This site on ZapA, a Vibrio cell division protein, posed a mixed chemical problem: acidic and basic side chains lay across neighboring strands and helices, with only a few nonpolar groups among them for an antibody Fv to bury.

The target sequence: MSSQAVEVEILGKLTRVNCPAGQEEALLQAAKRLNDRLKDMTDKTKVTNEVHLLTIAALNCCYDLEARDSSTQQQQELHEQLNERMEKLSASLDDALSKVQPGKPSALS

The starting Fv: VH: EVQLVESGGGLVQPGGSLRLSCAASGFTFDISTIHWVRQAPGKGLEWVGLIVTYSGTAIYDPKFQDRATISADNSKNTAYLQMNSLRAEDTAVYYCARSKYSALHYWGQGTLVTVSS VL: DIQMTQSPSSLSASVGDRVTITCRASRDIDGFLNWYQQKPGKAPKVLIYYTDRLAEGVPSRFSGSGSGTDYTLTISSLQPEDFATYYCLQSHGEIQTFGQGTKVEIK

Predicted structure:
């Protein structure tokens, strides 16, 4: 099993992640997507606490995964409903973040 | 085929500024880390800094931090090095390079900057 | 800032010789040490990354070793195309640092 250290940057910090050979582009695409989500959340919230931001981003990712696992006859319509709810969830996170203590980050991927 | 092409070198007066370009092709630019390295005539390699293109985060050797800016335009697949307050010791060939596995696997051909009256 | 001390500064060798170049870091760099070859008028070329991993297209006569602060590039049987300047680069820190280089010349 061959792995290589790949540098990823999240919230201004470079971190090395061991990556199976040939998976580095997928890992970097994931890092870019996470960075984009974190930038969106920072623009929409007044909270700059990194643990809070990462916790919400991780929960959003897990929510998206649960929605993909759902078996429905109208998967197209469910996808549109989830997008609409994610937009609303992002808009109301300001209110929730002012009341929540930092949680511990969960491993994902 | 991965290609990096530096441009913008030439003759610059002391105290002046330079802006170098690193045009990239053959790889996904907006998930990359691009480095700048320079080499004065007859001298060794000197690391200047890097940029993470998807976030815009740049990191510099402290020697250059007050007068260098590294940036990227992902719509043009191009990284930039801006340096101000140039001195004779800034005369060098400037390279850009793409990082892979924490090493500089791909290099451009370099562009020469000469700082002289 | 991690300082790199590369030795020797230059060496003379004949085709077929075994050549050894060393780099020492001012602190532990956890194997994040890369080796580059540069010929006059050309951009550098990666030979070895992460201590001992051979870059694509690099002949097997090149090898790397080391740990902690001490690292070595070895050329097992020098060829005519190997006369060049060699640099190490530590990539452990956010700020990366080259050694001063080793020029390998024909004896």

All structures were computed, and each gain, loss or tie in binding was a prediction rather than a measurement. Numbering ran sequentially along each chain. Binder residues are marked VH or VL, and unmarked ones belong to the target.

Round 1 changed VH I to M at position 34, VH Y to G at 101 and VL R to N at 53. VH I34 had no steady contact, VH Y101 lay against Q4 and E24, and VL R53 hydrogen-bonded to Q4 and the S3 backbone. The variant ranked lower. No reliable pose emerged, though disturbing two Q4 contacts at once may have contributed.

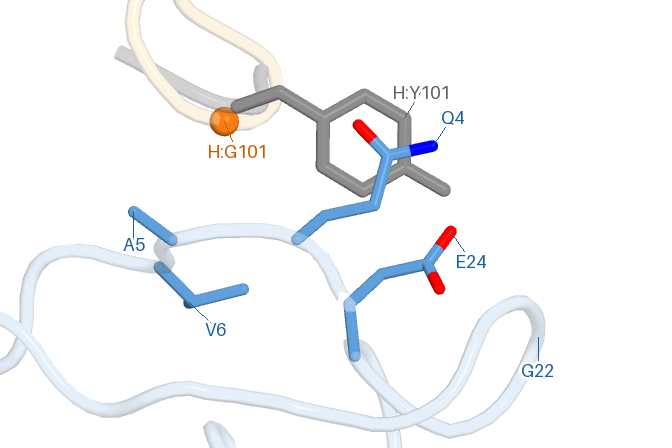
VH Y101G overlaid on the earlier pose near Q4 and E24, with the old side chain gray, the new orange and the target blue. Only one of the repeated predictions is pictured each time, with dashes for its possible hydrogen bonds; the text follows the consensus of the predictions, so the two can differ.

Round 2 tried VH Y to G at position 54, VH S to Y at 55 and VL R to Q at 53, the Q4 partner. VH Y54 had touched E9, A31, K32 and N35, while VH S55 hydrogen-bonded to E9. This set underperformed in silico. Its placement was uncertain, but glycine plausibly could not replace a ring spanning strand and helix.

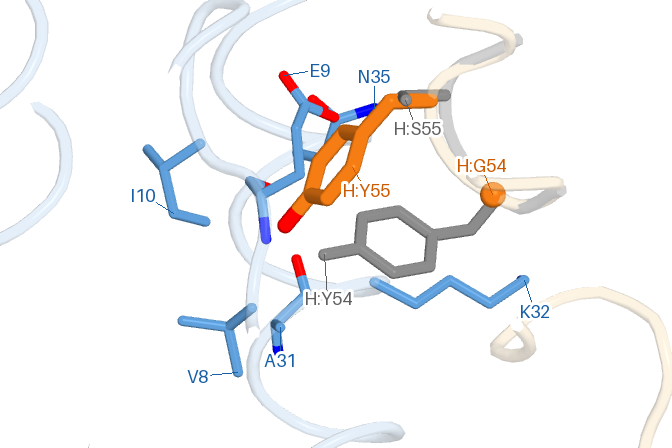
VH Y54G and S55Y overlaid on the earlier pose near E9, K32 and N35.

Round 3 took that same ring, VH Y to K at position 54, with VH I to M at 59 and VL Y to T at 49. VH I59 had rested on L14, and VL Y49 hydrogen-bonded to Q4. The ranking fell. Without a dependable model, I could only suspect that lysine sat poorly near K32.

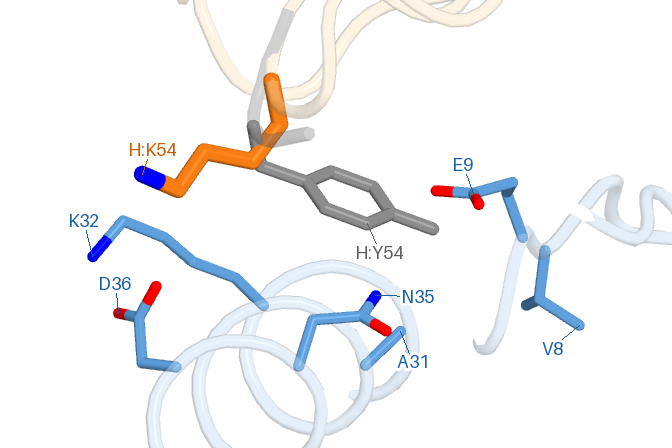
VH Y54K near E9, K32 and N35.

Round 4 paired VH V to L at position 52 with VH S to T at 102. The valine had touched only E9, and the serine grazed A5, E7 and R16. The pair outperformed the starting sequence in silico and became the parent sequence. VH L52 reached E9, K13 and L14, VH T102 settled against E7 and R16, and VH D30 gained a salt bridge to K32. Each mutation added one carbon, probably filling space along the strands.

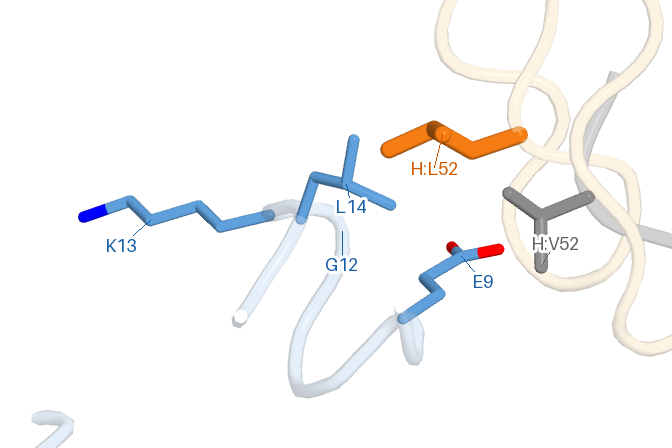
VH V52L beside E9, K13 and L14.

Round 5 changed VH T to Q at position 28 and VH D to K at 30, which had hydrogen-bonded to E25 and Q29 and paired with K32, respectively. The result ranked far lower. No pose was trustworthy, but a positive charge facing K32 was a likely liability.

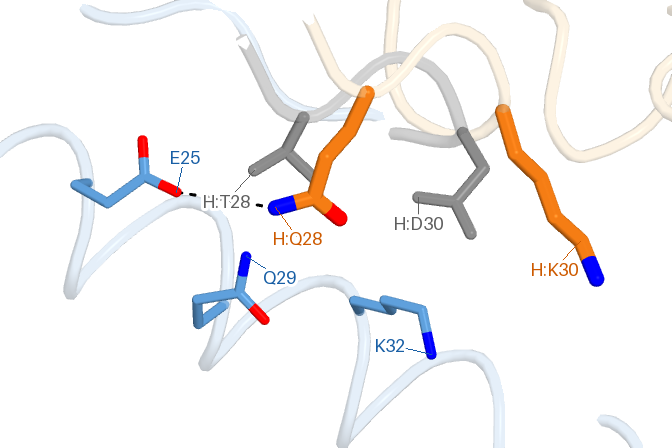
VH T28Q and D30K beside E25, Q29 and K32.

Round 6 combined VH Y to G at position 101 with VL Y to E at 49, S to G at 91 and G to D at 93. VH Y101 had contacted Q4, V6 and E24, VL Y49 met Q4, the VL S91 backbone bonded to R16, and VL G93 had no steady partner. The combination ranked higher and was carried forward. VH G101 made a backbone-to-backbone hydrogen bond with E7, VL G91 kept the R16 bond, VL E49 grazed A5, and VL D93 stayed free. Closer backbone pairing may have helped, although the same VH glycine had lost in different company in round 1.

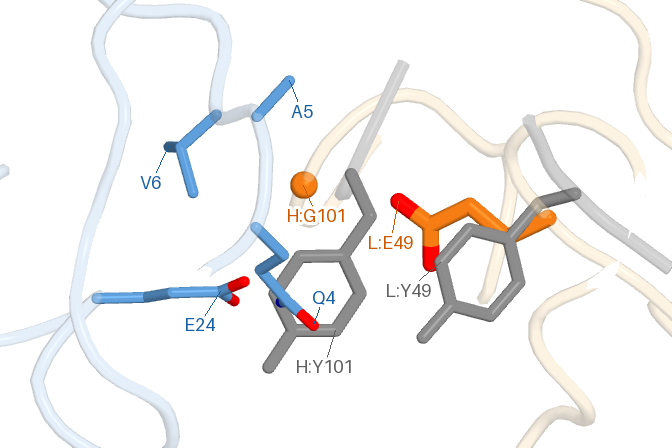
VH Y101G and VL Y49E near Q4, A5, V6 and E24.

Round 7 introduced VH L to R at position 52, beside E9, K13 and L14, and VL F to L at 32, against R16. It underperformed badly in silico and could not be placed with confidence. Arginine may have disliked neighboring K13, and leucine offered R16 no aromatic face.

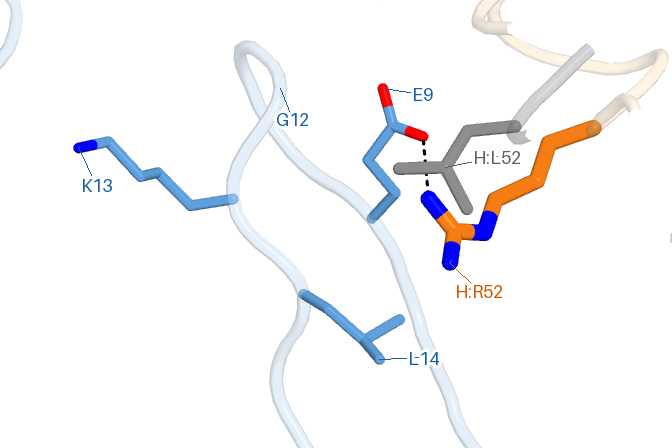
VH L52R beside E9, K13 and L14.

In round 8, the mutations were VH D to N at position 30, the K32 partner, and VH Y to K at 54, which by then bonded to E9, N35 and D36. The ranking dropped sharply. The geometry was unresolved, but losing an acid and adding a base near K32 and K39 seemed unfavorable.

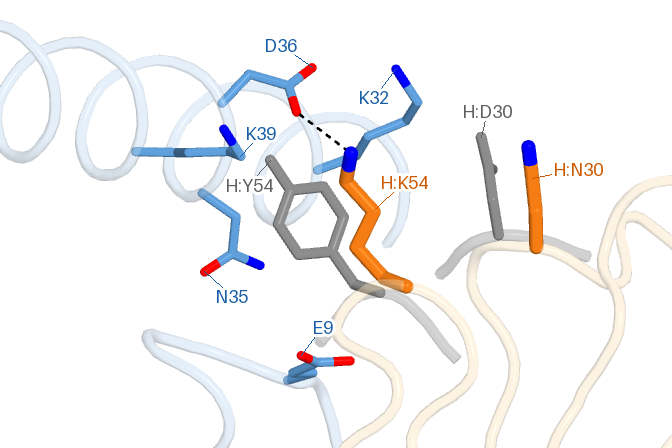
VH Y54K and D30N near K32, N35, D36 and K39.

Round 9 brought VH T to L at position 33, VL E to D at 49 and VL H to D at 92. These had grazed L14, grazed A5 and bonded to R16 through the backbone, respectively. Ranking higher, this became the parent sequence. VH L33 pressed against E7 and L14, VL D92 added a salt bridge to R16, and VL D49 had no steady contact. Either the nonpolar burial or the charge pair could have explained the gain.

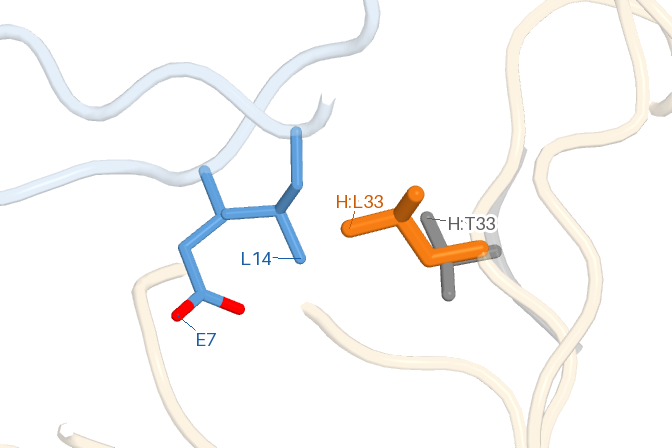
VH T33L beside E7 and L14.

Round 10 applied VH Y to K at position 54, plus VL F to Y at 32, R to H at 53 and G to Q at 91. The tyrosine had spanned E9, N35 and D36, VL R53 touched Q4, and the other two met R16. The variant ranked far below the parent sequence. It lacked a credible pose, and removing the VH Y54 ring was again a suspect, though never tested alone.

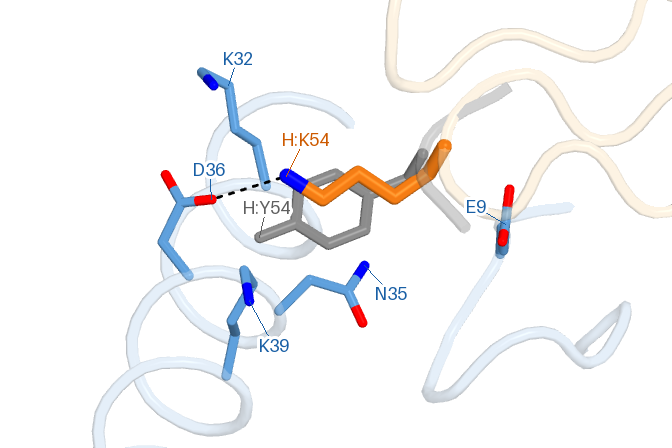
VH Y54K near E9, N35 and D36.

Round 11 made VH D to Y at position 30, K to R at 100 and T to N at 102, with VL F to Y at 32. The originals had paired with K32, grazed E24, touched A5 and E7, and leaned on R16, respectively. A large fall in ranking followed. No convincing complex formed, perhaps because the K32 salt bridge and the threonine's fit were both sacrificed.

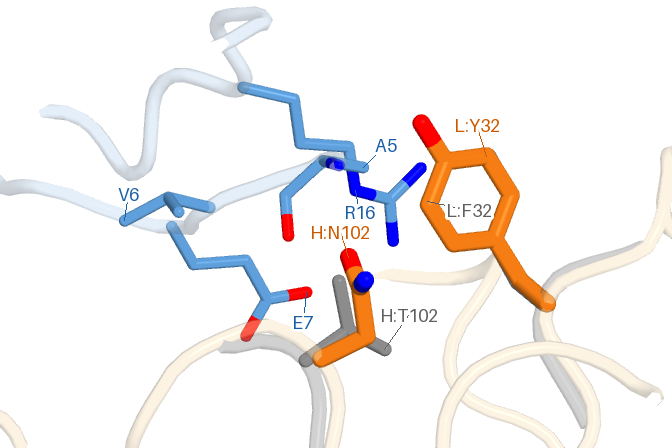
VH T102N and VL F32Y overlaid on the earlier pose near A5, E7 and R16.

Round 12 tested VH K to H at position 100 and G to Y at 101, with VL F to Y at 32 and G to H at 91. VH K100 had grazed E24, the VH G101 backbone bonded to E7 and E24, and both VL residues met R16. It ranked about level, so the parent sequence stayed. VH H100 bonded to E24, VH Y101 added Q4 and V6 while keeping its backbone bonds, VL Y32 held R16, and VL H91 bonded to E7. These extra contacts brought no evident gain, but showed that the backbone pairing did not require glycine.

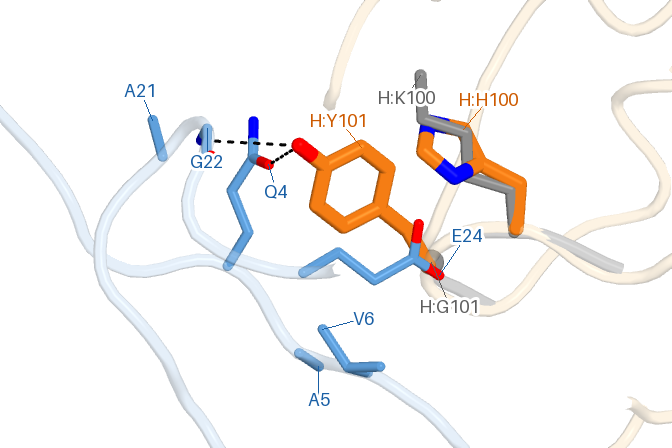
VH G101Y and K100H near Q4, V6 and E24.

Round 13 reverted VH L to V at position 52, which touched E9, K13 and L14, and VL G to S at 91, whose backbone bonded to R16. Together they underperformed heavily in silico. With no firm pose to inspect, the shorter reach of valine was my best guess.

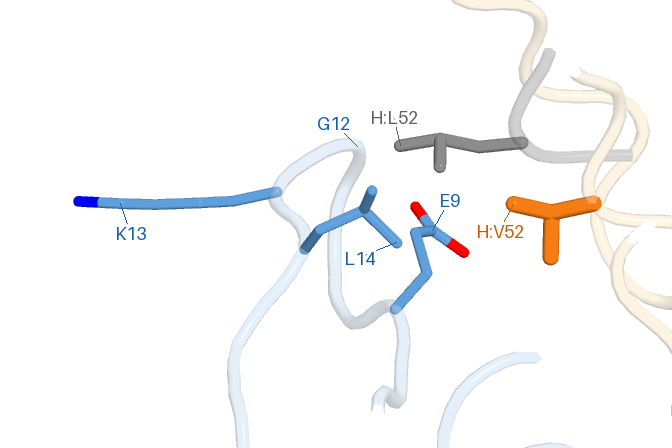
VH L52V beside E9, K13 and L14.

Round 14 changed VH G to Y at position 101, VH T to S at 102, and VL D to Y at both 49 and 92. The VH pair had engaged A5, E7 and E24, VL D49 was free, and VL D92 paired with R16. This ranked much lower. VH Y101 touched Q4, V6 and E24 but, unlike in round 12, lacked the backbone bonds. VH S102 lost A5, VL Y49 met Q4, and VL Y92 kept only a backbone bond to R16. Weaker strand pairing was a plausible cause.

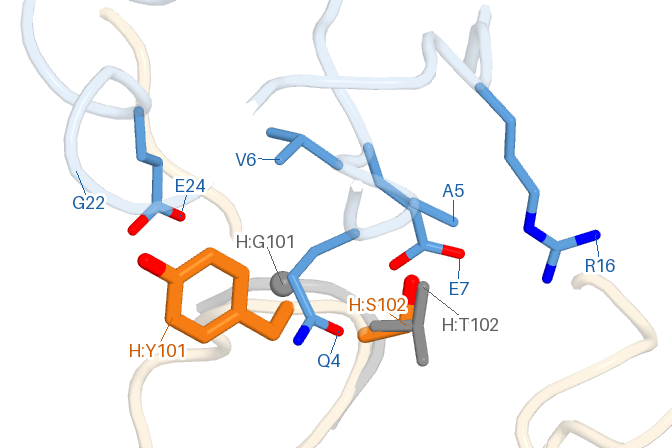
VH G101Y and T102S near Q4, A5, E7 and E24.

Round 15 combined VH T to D at position 28 and S to T at 99 with VL G to K at 31 and D to G at 92. VH T28 had bonded to Q29 and VL D92 to R16, while the others had no steady contact. The variant outperformed the parent sequence in silico and replaced it. VH D28 kept Q29 and added a salt bridge to K32, VH T99 grazed E7, and VL K31 stayed free. VL G92 only brushed R16, so the second acid at K32 may have outweighed that lost charge pair.

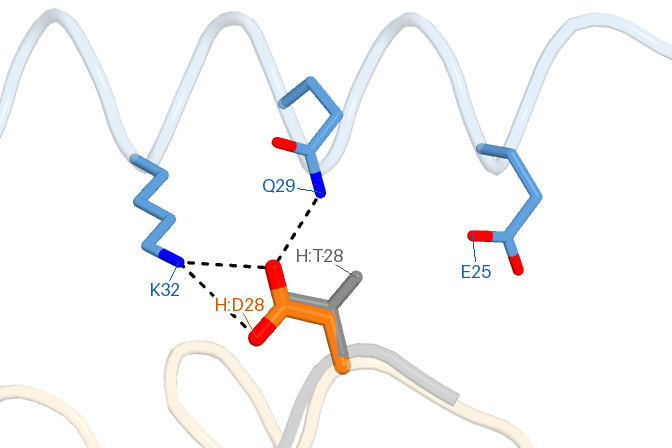
VH T28D beside E25, Q29 and K32.

Round 16 tried VH L to T at position 33 and T to S at 102, with VL G to S at 91 and G to V at 92. VH L33 had covered E7 and L14, VH T102 lay along A5, V6 and E7, and the VL glycines bordered R16. The ranking fell steeply. Both VL replacements bonded to R16 through their backbones, but the smaller VH side chains only skimmed the strands, suggesting that lost packing was responsible.

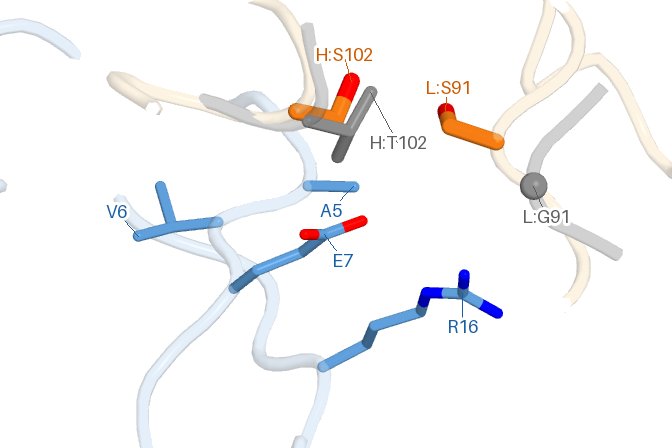
VH T102S and VL G91S near A5, E7 and R16.

The best design came from round 15 and ranked far higher than the start, with a confidently predicted interface: VH: EVQLVESGGGLVQPGGSLRLSCAASGFDFDISLIHWVRQAPGKGLEWVGLILTYSGTAIYDPKFQDRATISADNSKNTAYLQMNSLRAEDTAVYYCARTKGTALHYWGQGTLVTVSS VL: DIQMTQSPSSLSASVGDRVTITCRASRDIDKFLNWYQQKPGKAPKVLIDYTDRLAEGVPSRFSGSGSGTDYTLTISSLQPEDFATYYCLQGGDEIQTFGQGTKVEIK

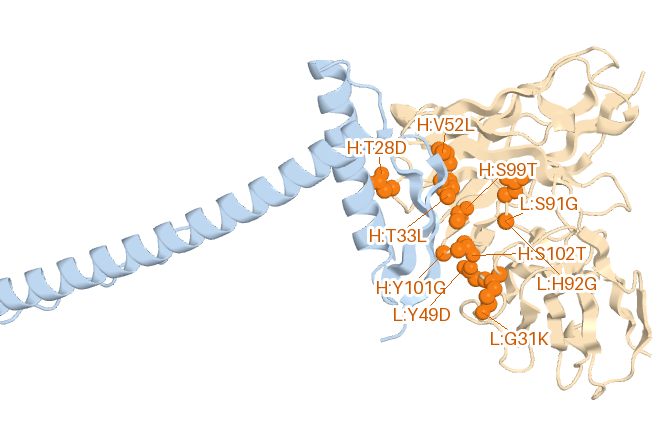
The final complex, with the target pale blue, the binder pale orange and side chains changed from the start as orange spheres.

Since mutations always came in groups, individual credit remained an inference. The predictions favored leucines at VH 33 and 52 over L14 and its neighbors, threonine at VH 102 along A5 to E7, and tyrosine at VH 54 bridging E9 to N35 and D36. They also favored acids at VH 28 and 30 facing K32, backbone bonds from VH 101 to E7 and VL 91 to R16, and an aromatic ring at VL 32 against R16. A salt bridge from VL 92 appeared dispensable. They argued against basic residues at VH 30, 52 or 54, and against shrinking the side chains that covered the strands.